Tuning a nanobody against UDP-glucuronate decarboxylase

The target was UDP-glucuronate decarboxylase: MFHLASPASPIDYLDLPIQTLKVGALGTYNMLGLAKEHGARFLLASTSEVYGDPLVNPQPETYWGNVNPIGPRGVYDEAKRYAEAITMAYHRYHGMDTRIARIFNTYGPRMRAGDGRVVPNFINQALKGEGLTVYGDGLQTRSFCYVSDLVGGLFRLMMSDFSDPVNIGNQEEMTVLEFAEIVVEITGSDSRITFEDLPVDDPKVRRPDISRAKDVLGWEPVVGLDEGLGFTIKYFEGIL

The starting binder was this nanobody: EVQLVESGGGLVQAGGSLRLSCVASGIDISDLRRAWYRQPPGNERDWVATIEGDYTLEADSVKGRFTVSRDNAKNTLYLQMNSLEPEDTATYYCWDHLFRIWGQGTLVTVSS

Structure prediction before any mutation:
């Protein structure tokens, strides 16, 4: 049984803070009860947001995180941290068969067009012939894991007997500017890269240490950005 | 235990066609990612084509000539190769992304 019941977009959790806390906490509690009732294996789709604003880069699963519990981001971060805590409690005290995946930045087909994240935004802008909006100087970095690699990681974790959290993501980084240039190249767009001032709440950058996934699951991402973007662009061409 | 078995290779003249098959066993096929790779003699393995869900992507060197498809009822992946050139001579391998496994390969030889 997979549990994905929390909003992932910054737009969503900034607009719906009380609902984000309720869905994260109550949703996880209810799904654990259902899985226990049926004797089902439970996988929590956790997130790199459990690390908060990390003081360590890359983040190993042994890092406890740096989270402001009363800040505006706290509704999402604490909901996911609570979800991990209660999942581990059910494992330890009820003997439930549980798994925890800490999912880092993922991209691929079936992302929504108004997602607010870099990948769908740049693809939409390029396909429409609009300027790709890069905030700041574009030298900030991101890492991207293609969705089929994510599915492979979740599958291997689900089939394992490993109950502690496992990072699932891509260690390779690139700048936002480099990523924009790749999107323009692959789409064949005439779009220009445009620059705007950084937003007040600049997103935190998180990068996984995937040593545990390699050692325990024999897993690492293998889909290159060119190929992953090829499939993602085909999806958006079909819906725009 | 998941296994992939390729077939359909052989000797063909330039301009000819072949269809390769890759039969999977050990699990039901789905919208999962499958691919064809090839290894020319004395060279590294090169990507040829990938199918994922309803979408396909082909390497530039084979675009317009090769088509990847699948038949979920037969648990089989296909590579239709048209307008074959001597440069297409290679051992062709099936790849399953979920299990990270290869088939044993099938040799395609294109004579001039």
């Amino acid at each position: 049984m997979f549990h994905l019941a929390s909003p992932a977009s910054p737009i969503d959790y900034l607009d719906l803070p009380i609902q984000t806390l309720k869905v994260g906490a109550l949703g996880t509690y209810n799904m654990l009860g259902l899985a226990k009732e049926h004797g089902a294996r439970f996988l929590l789709a956790s997130t790199s947001e459990v690390y908060g604003d990390p003081l360590v880069n890359p983040q190993p699963e042994t890092y406890w995180g740096n989270v402001n519990p009363i800040g505006p981001r706290g509704v999402y971060d604490e909901a996911k941290r609570y979800a991990e805590a209660i999942t581990m409690a059910y494992h330890r005290y009820h003997g439930m068969d549980t798994r925890i995946a800490r999912i880092f930045n993922t991209y691929g087909p079936r992302m929504r067009a108004g997602d607010g994240r870099v990948v769908p935004n740049f693809i939409n802008q390029a396909l429409k012939g609009e300027g790709l909006t890069v905030y700041g100087d574009g030298l900030q970095t991101r890492s991207f894991c293609y969705v089929s690699d994510l599915v492979g990681g979740l599958f291997r974790l689900m089939m394992s007997d490993f109950s502690d959290p496992v990072n699932i993501g891509n260690q390779e980084e690139m700048t936002v500017l480099e990523f924009a240039e790749i999107v323009v190249e692959i789409t064949g767009s005439d779009s220009r890269i445009t620059f705007e001032d950084l937003p007040v709440d600049d997103p935190k950058v998180r990068r996984p240490d995937i040593s545990r996934a390699k050692d325990v699951l024999g897993w690492e991402p293998v889909v290159g950005l060119d190929e992953g973007l090829g499939f993602t662009i085909k999806y958006f061409e079909g819906i725009l | 235990e998941v296994q992939l078995v390729e077939s359909g290779g052989g000797l063909v003249q330039a301009g000819g066609s072949l269809r390769l098959s890759c039969v999977a066993s050990g699990i039901d096929i789905s919208d999962l990612r499958r691919a064809w790779y090839r290894q020319p003699p004395g060279n590294e393995r090169d990507w040829v084509a990938t199918i994922e869900g309803d979408y396909t992507l082909e390497a530039d060197s084979v675009k317009g000539r090769f088509t990847v498809s699948r038949d979920n009822a037969k648990n089989t992946l296909y590579l239709q190769m048209n307008s074959l050139e001597p440069e297409d001579t290679a051992t062709y391998y099936c790849w399953d992304h979920l299990f990270r496994i290869w088939g044993q390969g099938t040799l395609v030889t294109v004579s001039s």

The target site combined helical residues, including acidic D149 and E227, aromatic F155 and F231, and basic R156 and K234, with loop residues such as Y146 and W219. Numbering runs sequentially along each chain, without an antibody scheme, and every replacement was in the binder. All structures and binding effects here were computed, not measured.

The first mutant carried T50R in CDR2, where threonine had hydrogen-bonded to target E227 and rested against F231. The prediction was a large impairment, with no reliable bound arrangement. Arginine might have complemented the glutamate's charge, but was perhaps too long for the space.

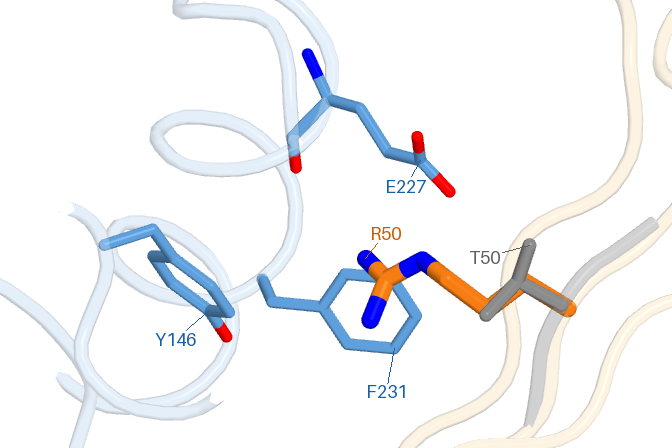
T50R overlaid on the earlier pose, with the old side chain gray, the new one orange, and target Y146, E227 and F231 blue. Each close-up shows one of several predicted models, with close polar atoms joined by dashes; the discussion ignores those that don't recur across predictions.

R100N changed a CDR3 arginine that formed a salt bridge with target D149, hydrogen-bonded to the E220 backbone and touched V222, while lying near positively charged R156. Modelled with the target, this mutant seemed a weaker binder, and its placement was uncertain. Losing the salt bridge plausibly outweighed any relief from repulsion.

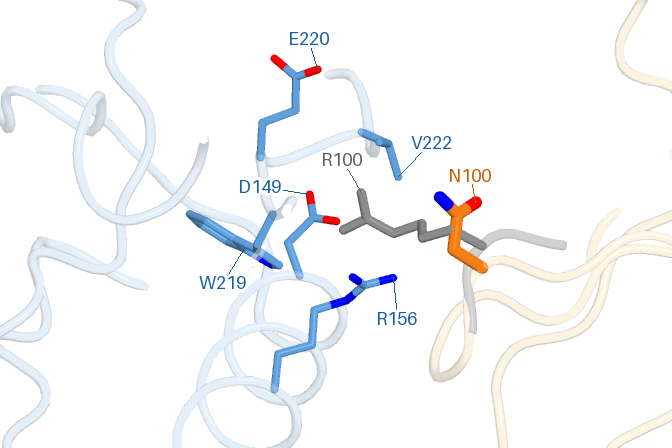
R100N with target D149, R156 and E220.

H97T replaced a CDR3 histidine that hydrogen-bonded to target D149 and the S148 backbone. The thing to know is that it weakened the predicted interaction. No dependable complex emerged, though threonine may have been too short to reach those partners.

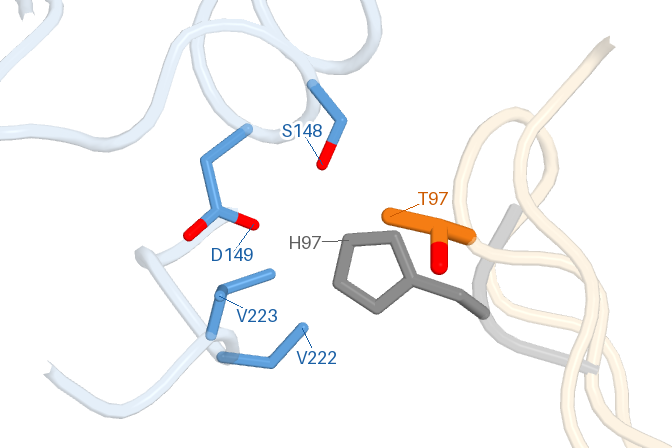
H97T with target S148 and D149.

R33K, E52R and Y55K came together. In CDR1, R33 had paired with target E227. In CDR2, E52 had hydrogen-bonded to target Y146 and S148, and Y55 had lain against target F231, K234 and Y235. A large impairment was predicted, and the contacts could not be resolved. Added positive charge near target K234 was one possible cause, but no replacement could be singled out.

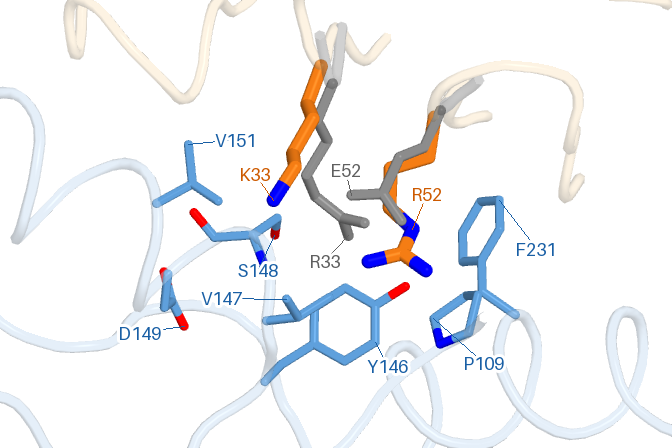
E52R and R33K overlaid on the earlier pose, with target Y146, S148, D149 and F231.

Another mutant combined R33V, L57T and F99Y. Besides the arginine paired with target E227, it changed a leucine touching target E227, G230 and F231, and a phenylalanine against target F155. In the model it appeared to bind more weakly, without a trustworthy pose. Valine could not have kept the salt bridge, although any of the replacements might have contributed.

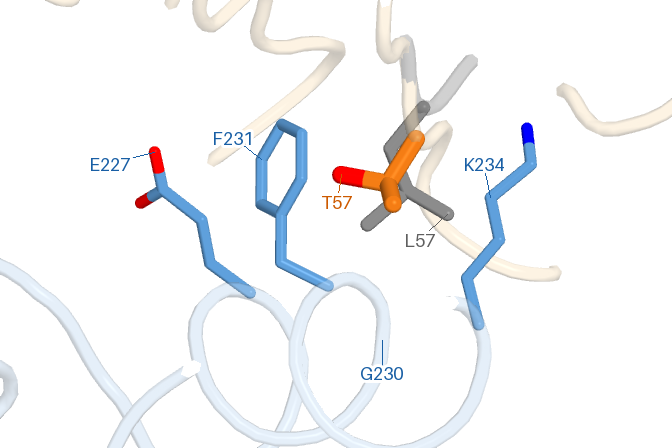
L57T with target E227, G230, F231 and K234.

T50M, T56L and H97I replaced, respectively, the threonine bonded to target E227, a threonine with a backbone hydrogen bond to target K234, and the histidine beside target S148 and D149. Together they greatly weakened the computed interaction and left the binding geometry unclear. Putting greasy side chains opposite polar partners was a likely cost.

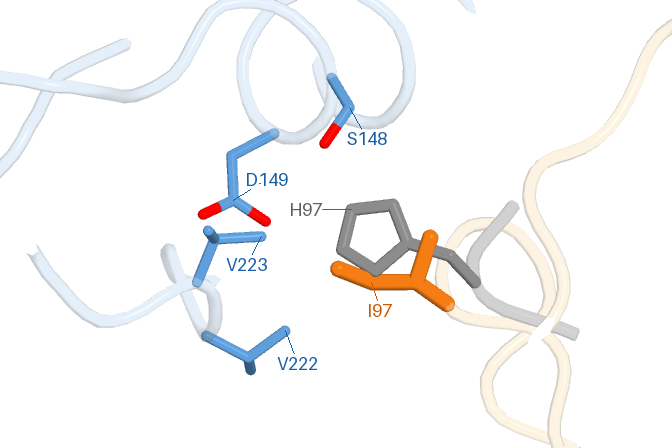
H97I overlaid on the earlier pose, with target S148 and D149.

The starting nanobody was still the best design so far when Y55E replaced the tyrosine lying against target F231, K234 and Y235. The prediction was an improvement, and the replacement was kept. Glutamate still touched target F231 and formed a salt bridge with K234, a plausible source of the gain. Elsewhere, binder R33 shifted its contacts toward target Y146 and S148, and the binder's framework residue W47 gained a hydrogen bond to target E227.

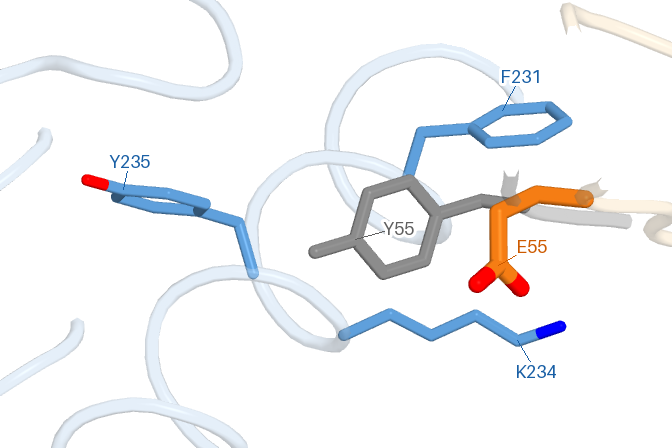
Y55E with target F231, K234 and Y235.

E55T and H97N changed that new glutamate and the histidine, which by now only grazed the target around S148 and D149. The modelled mutant seemed a stronger binder and became the best design so far. T55 retained contact with target F231 without the salt bridge, while N97 hydrogen-bonded to both the side chain and backbone of target S148. An amide can donate and accept hydrogen bonds, which may have suited this polar patch, but neither replacement was tested alone.

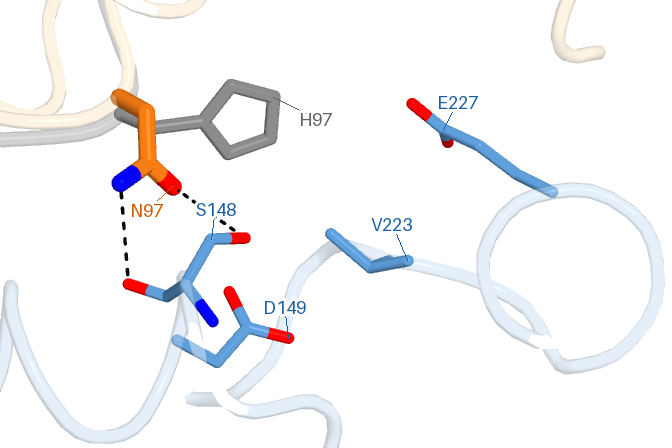
H97N with target S148, D149, V223 and E227.

L57W enlarged the CDR2 leucine that now rested on target G230, F231 and K234. It sharply weakened the predicted interaction and was dropped. Tryptophan kept those neighbours, reached target E227 and hydrogen-bonded to the D226 backbone, while binder R33 lost its packing against target S148. The contacts did not explain so large a loss, though the ring may have been too bulky against the helix.

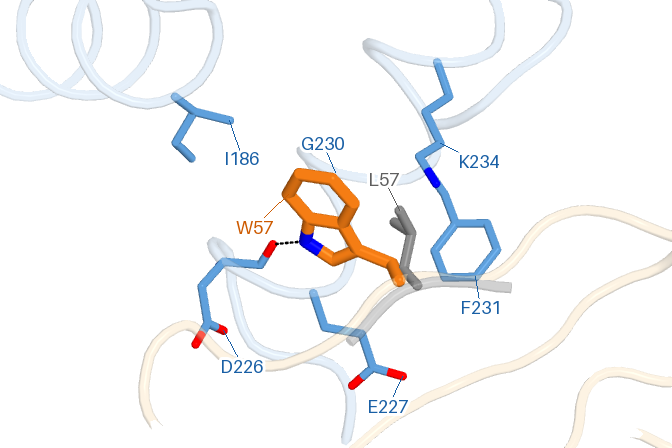
L57W with target D226, E227, G230, F231 and K234.

L98Y replaced a CDR3 leucine that leaned on target F155. The computed verdict was an improvement, making this the best design so far. Yet tyrosine made no consistent target contact, and binder R33 and N97 both lost contacts with target S148. The interface offered no clear reason for the gain.

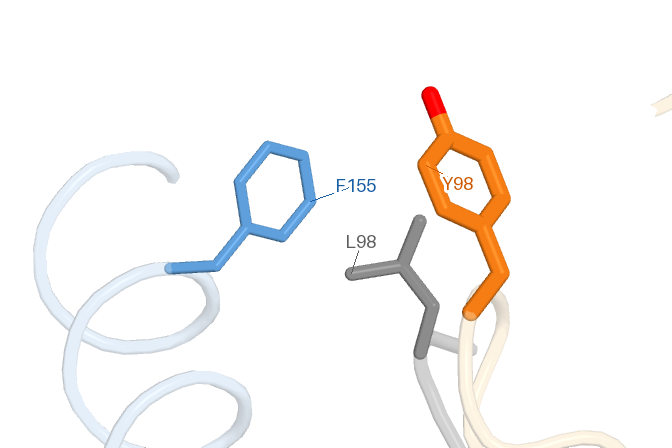
L98Y with target F155.

R33H, L57V and Y98L followed. R33 had been touching target Y146 and pairing with E227, L57 lay on target G230, F231 and K234, and Y98 had no regular partner. Modelled in complex, the mutant appeared to bind more strongly, and all three replacements were carried forward.

H33 hydrogen-bonded to target S148 and E227 and nestled against V223. V57 covered target G230 and F231, the restored L98 met target V151 and F155, and binder N97 gained hydrogen bonds to target S148 and D149. A better-fitting polar network beside hydrophobic packing could explain the result, but the credit belonged to the combination.

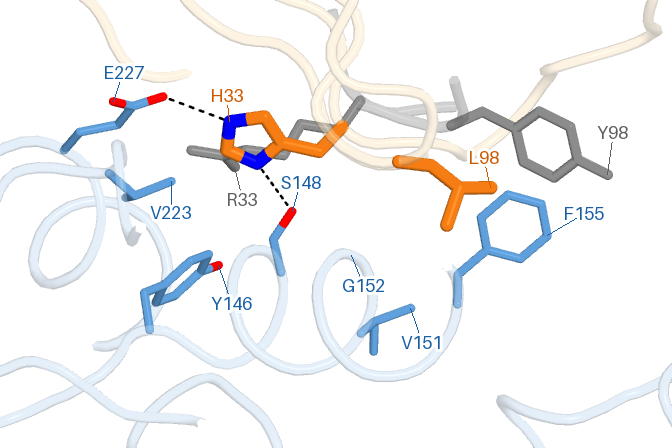
R33H and Y98L with target S148, V151, F155, V223 and E227.

R100I removed the arginine that paired with target D149, bonded to the E220 backbone and lay along R156 and W219. Its predicted effect was to weaken the interaction. Isoleucine preserved the packing but neither polar link. Together with R100N, this suggested that arginine's long reach and charged tip both mattered.

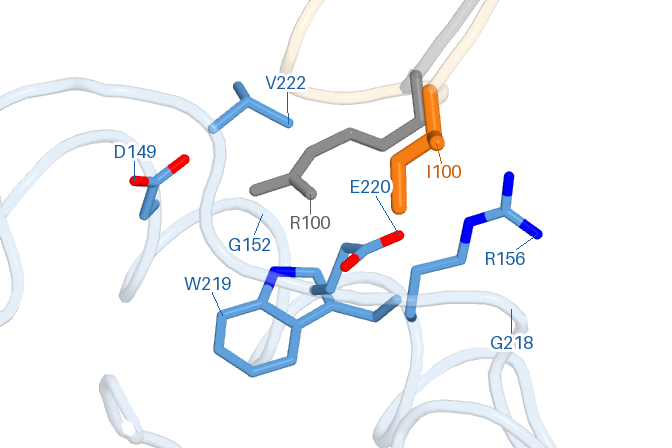
R100I with target D149, R156, W219 and E220.

H33L replaced the histidine bridging target S148 and E227. The prediction was a large impairment relative to the best design so far. Leucine merely rested against target S148, and its inability to make side-chain hydrogen bonds probably accounted for much of the loss.

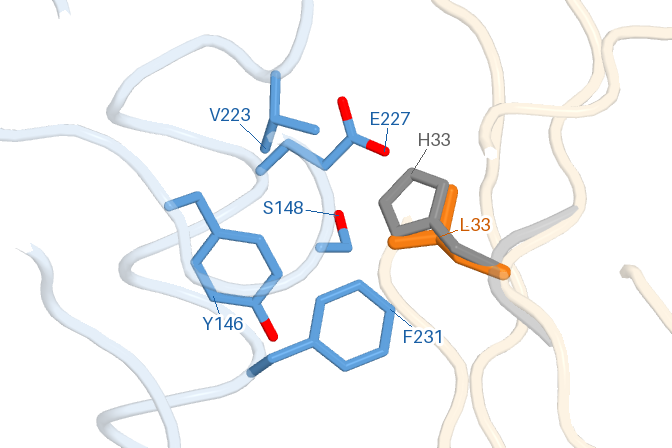
H33L with target S148, V223 and E227.

V57H and F99W enlarged the valine on target G230 and F231 and the phenylalanine on target F155. This mutant seemed a weaker binder in the model and was set aside. W99 kept the same contacts, including a backbone hydrogen bond to target R156, while H57 reached target E227 and the D226 backbone. The resemblance to L57W hinted at excess bulk at position 57, though F99W could also have been responsible.

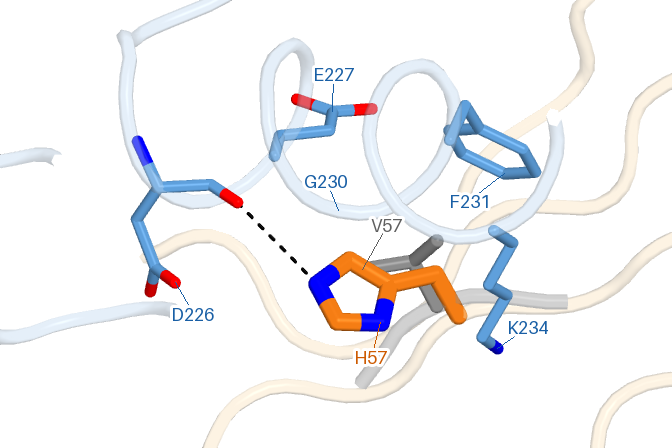
V57H with target D226, E227, G230 and F231.

The overall best design carried R33H, Y55T, L57V and H97N. It had a confidently modelled interface and was predicted to bind far better than the start.

Its sequence was: EVQLVESGGGLVQAGGSLRLSCVASGIDISDLHRAWYRQPPGNERDWVATIEGDTTVEADSVKGRFTVSRDNAKNTLYLQMNSLEPEDTATYYCWDNLFRIWGQGTLVTVSS

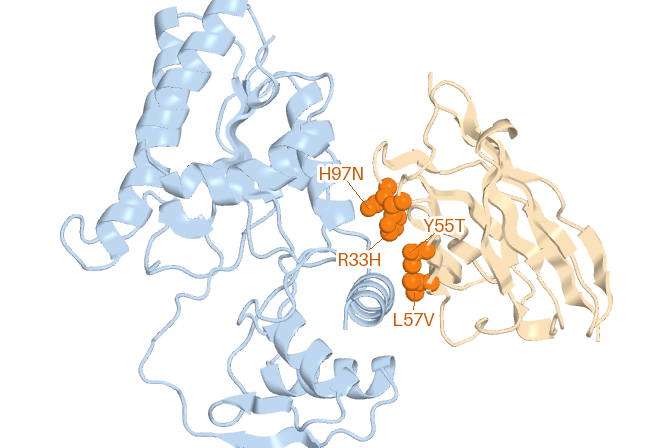
The final complex, with the target pale blue, the binder pale orange, and side chains that differ from the start as orange spheres.

For this target, the predictions favored compact hydrogen-bonding side chains facing S148, D149 and E227: histidine at binder position 33, threonine at 50 and asparagine at 97. They also favored arginine at 100, reaching target D149 and the E220 backbone. Binder W47 and E52 supplied further hydrogen bonds, while T55 and V57 covered target F231, and L98 and F99 covered target F155. Positions 55 and 98 seemed to allow alternatives, since glutamate and tyrosine, respectively, each improved an earlier design.

The predictions disfavored arginine at 50, large rings at 57, threonine at 97, and hydrophobic side chains in place of the polar ones at 33 and 100. Extra contacts alone did not ensure stronger predicted binding, and matching each side chain's size and polarity to its patch of the target appeared the better guide.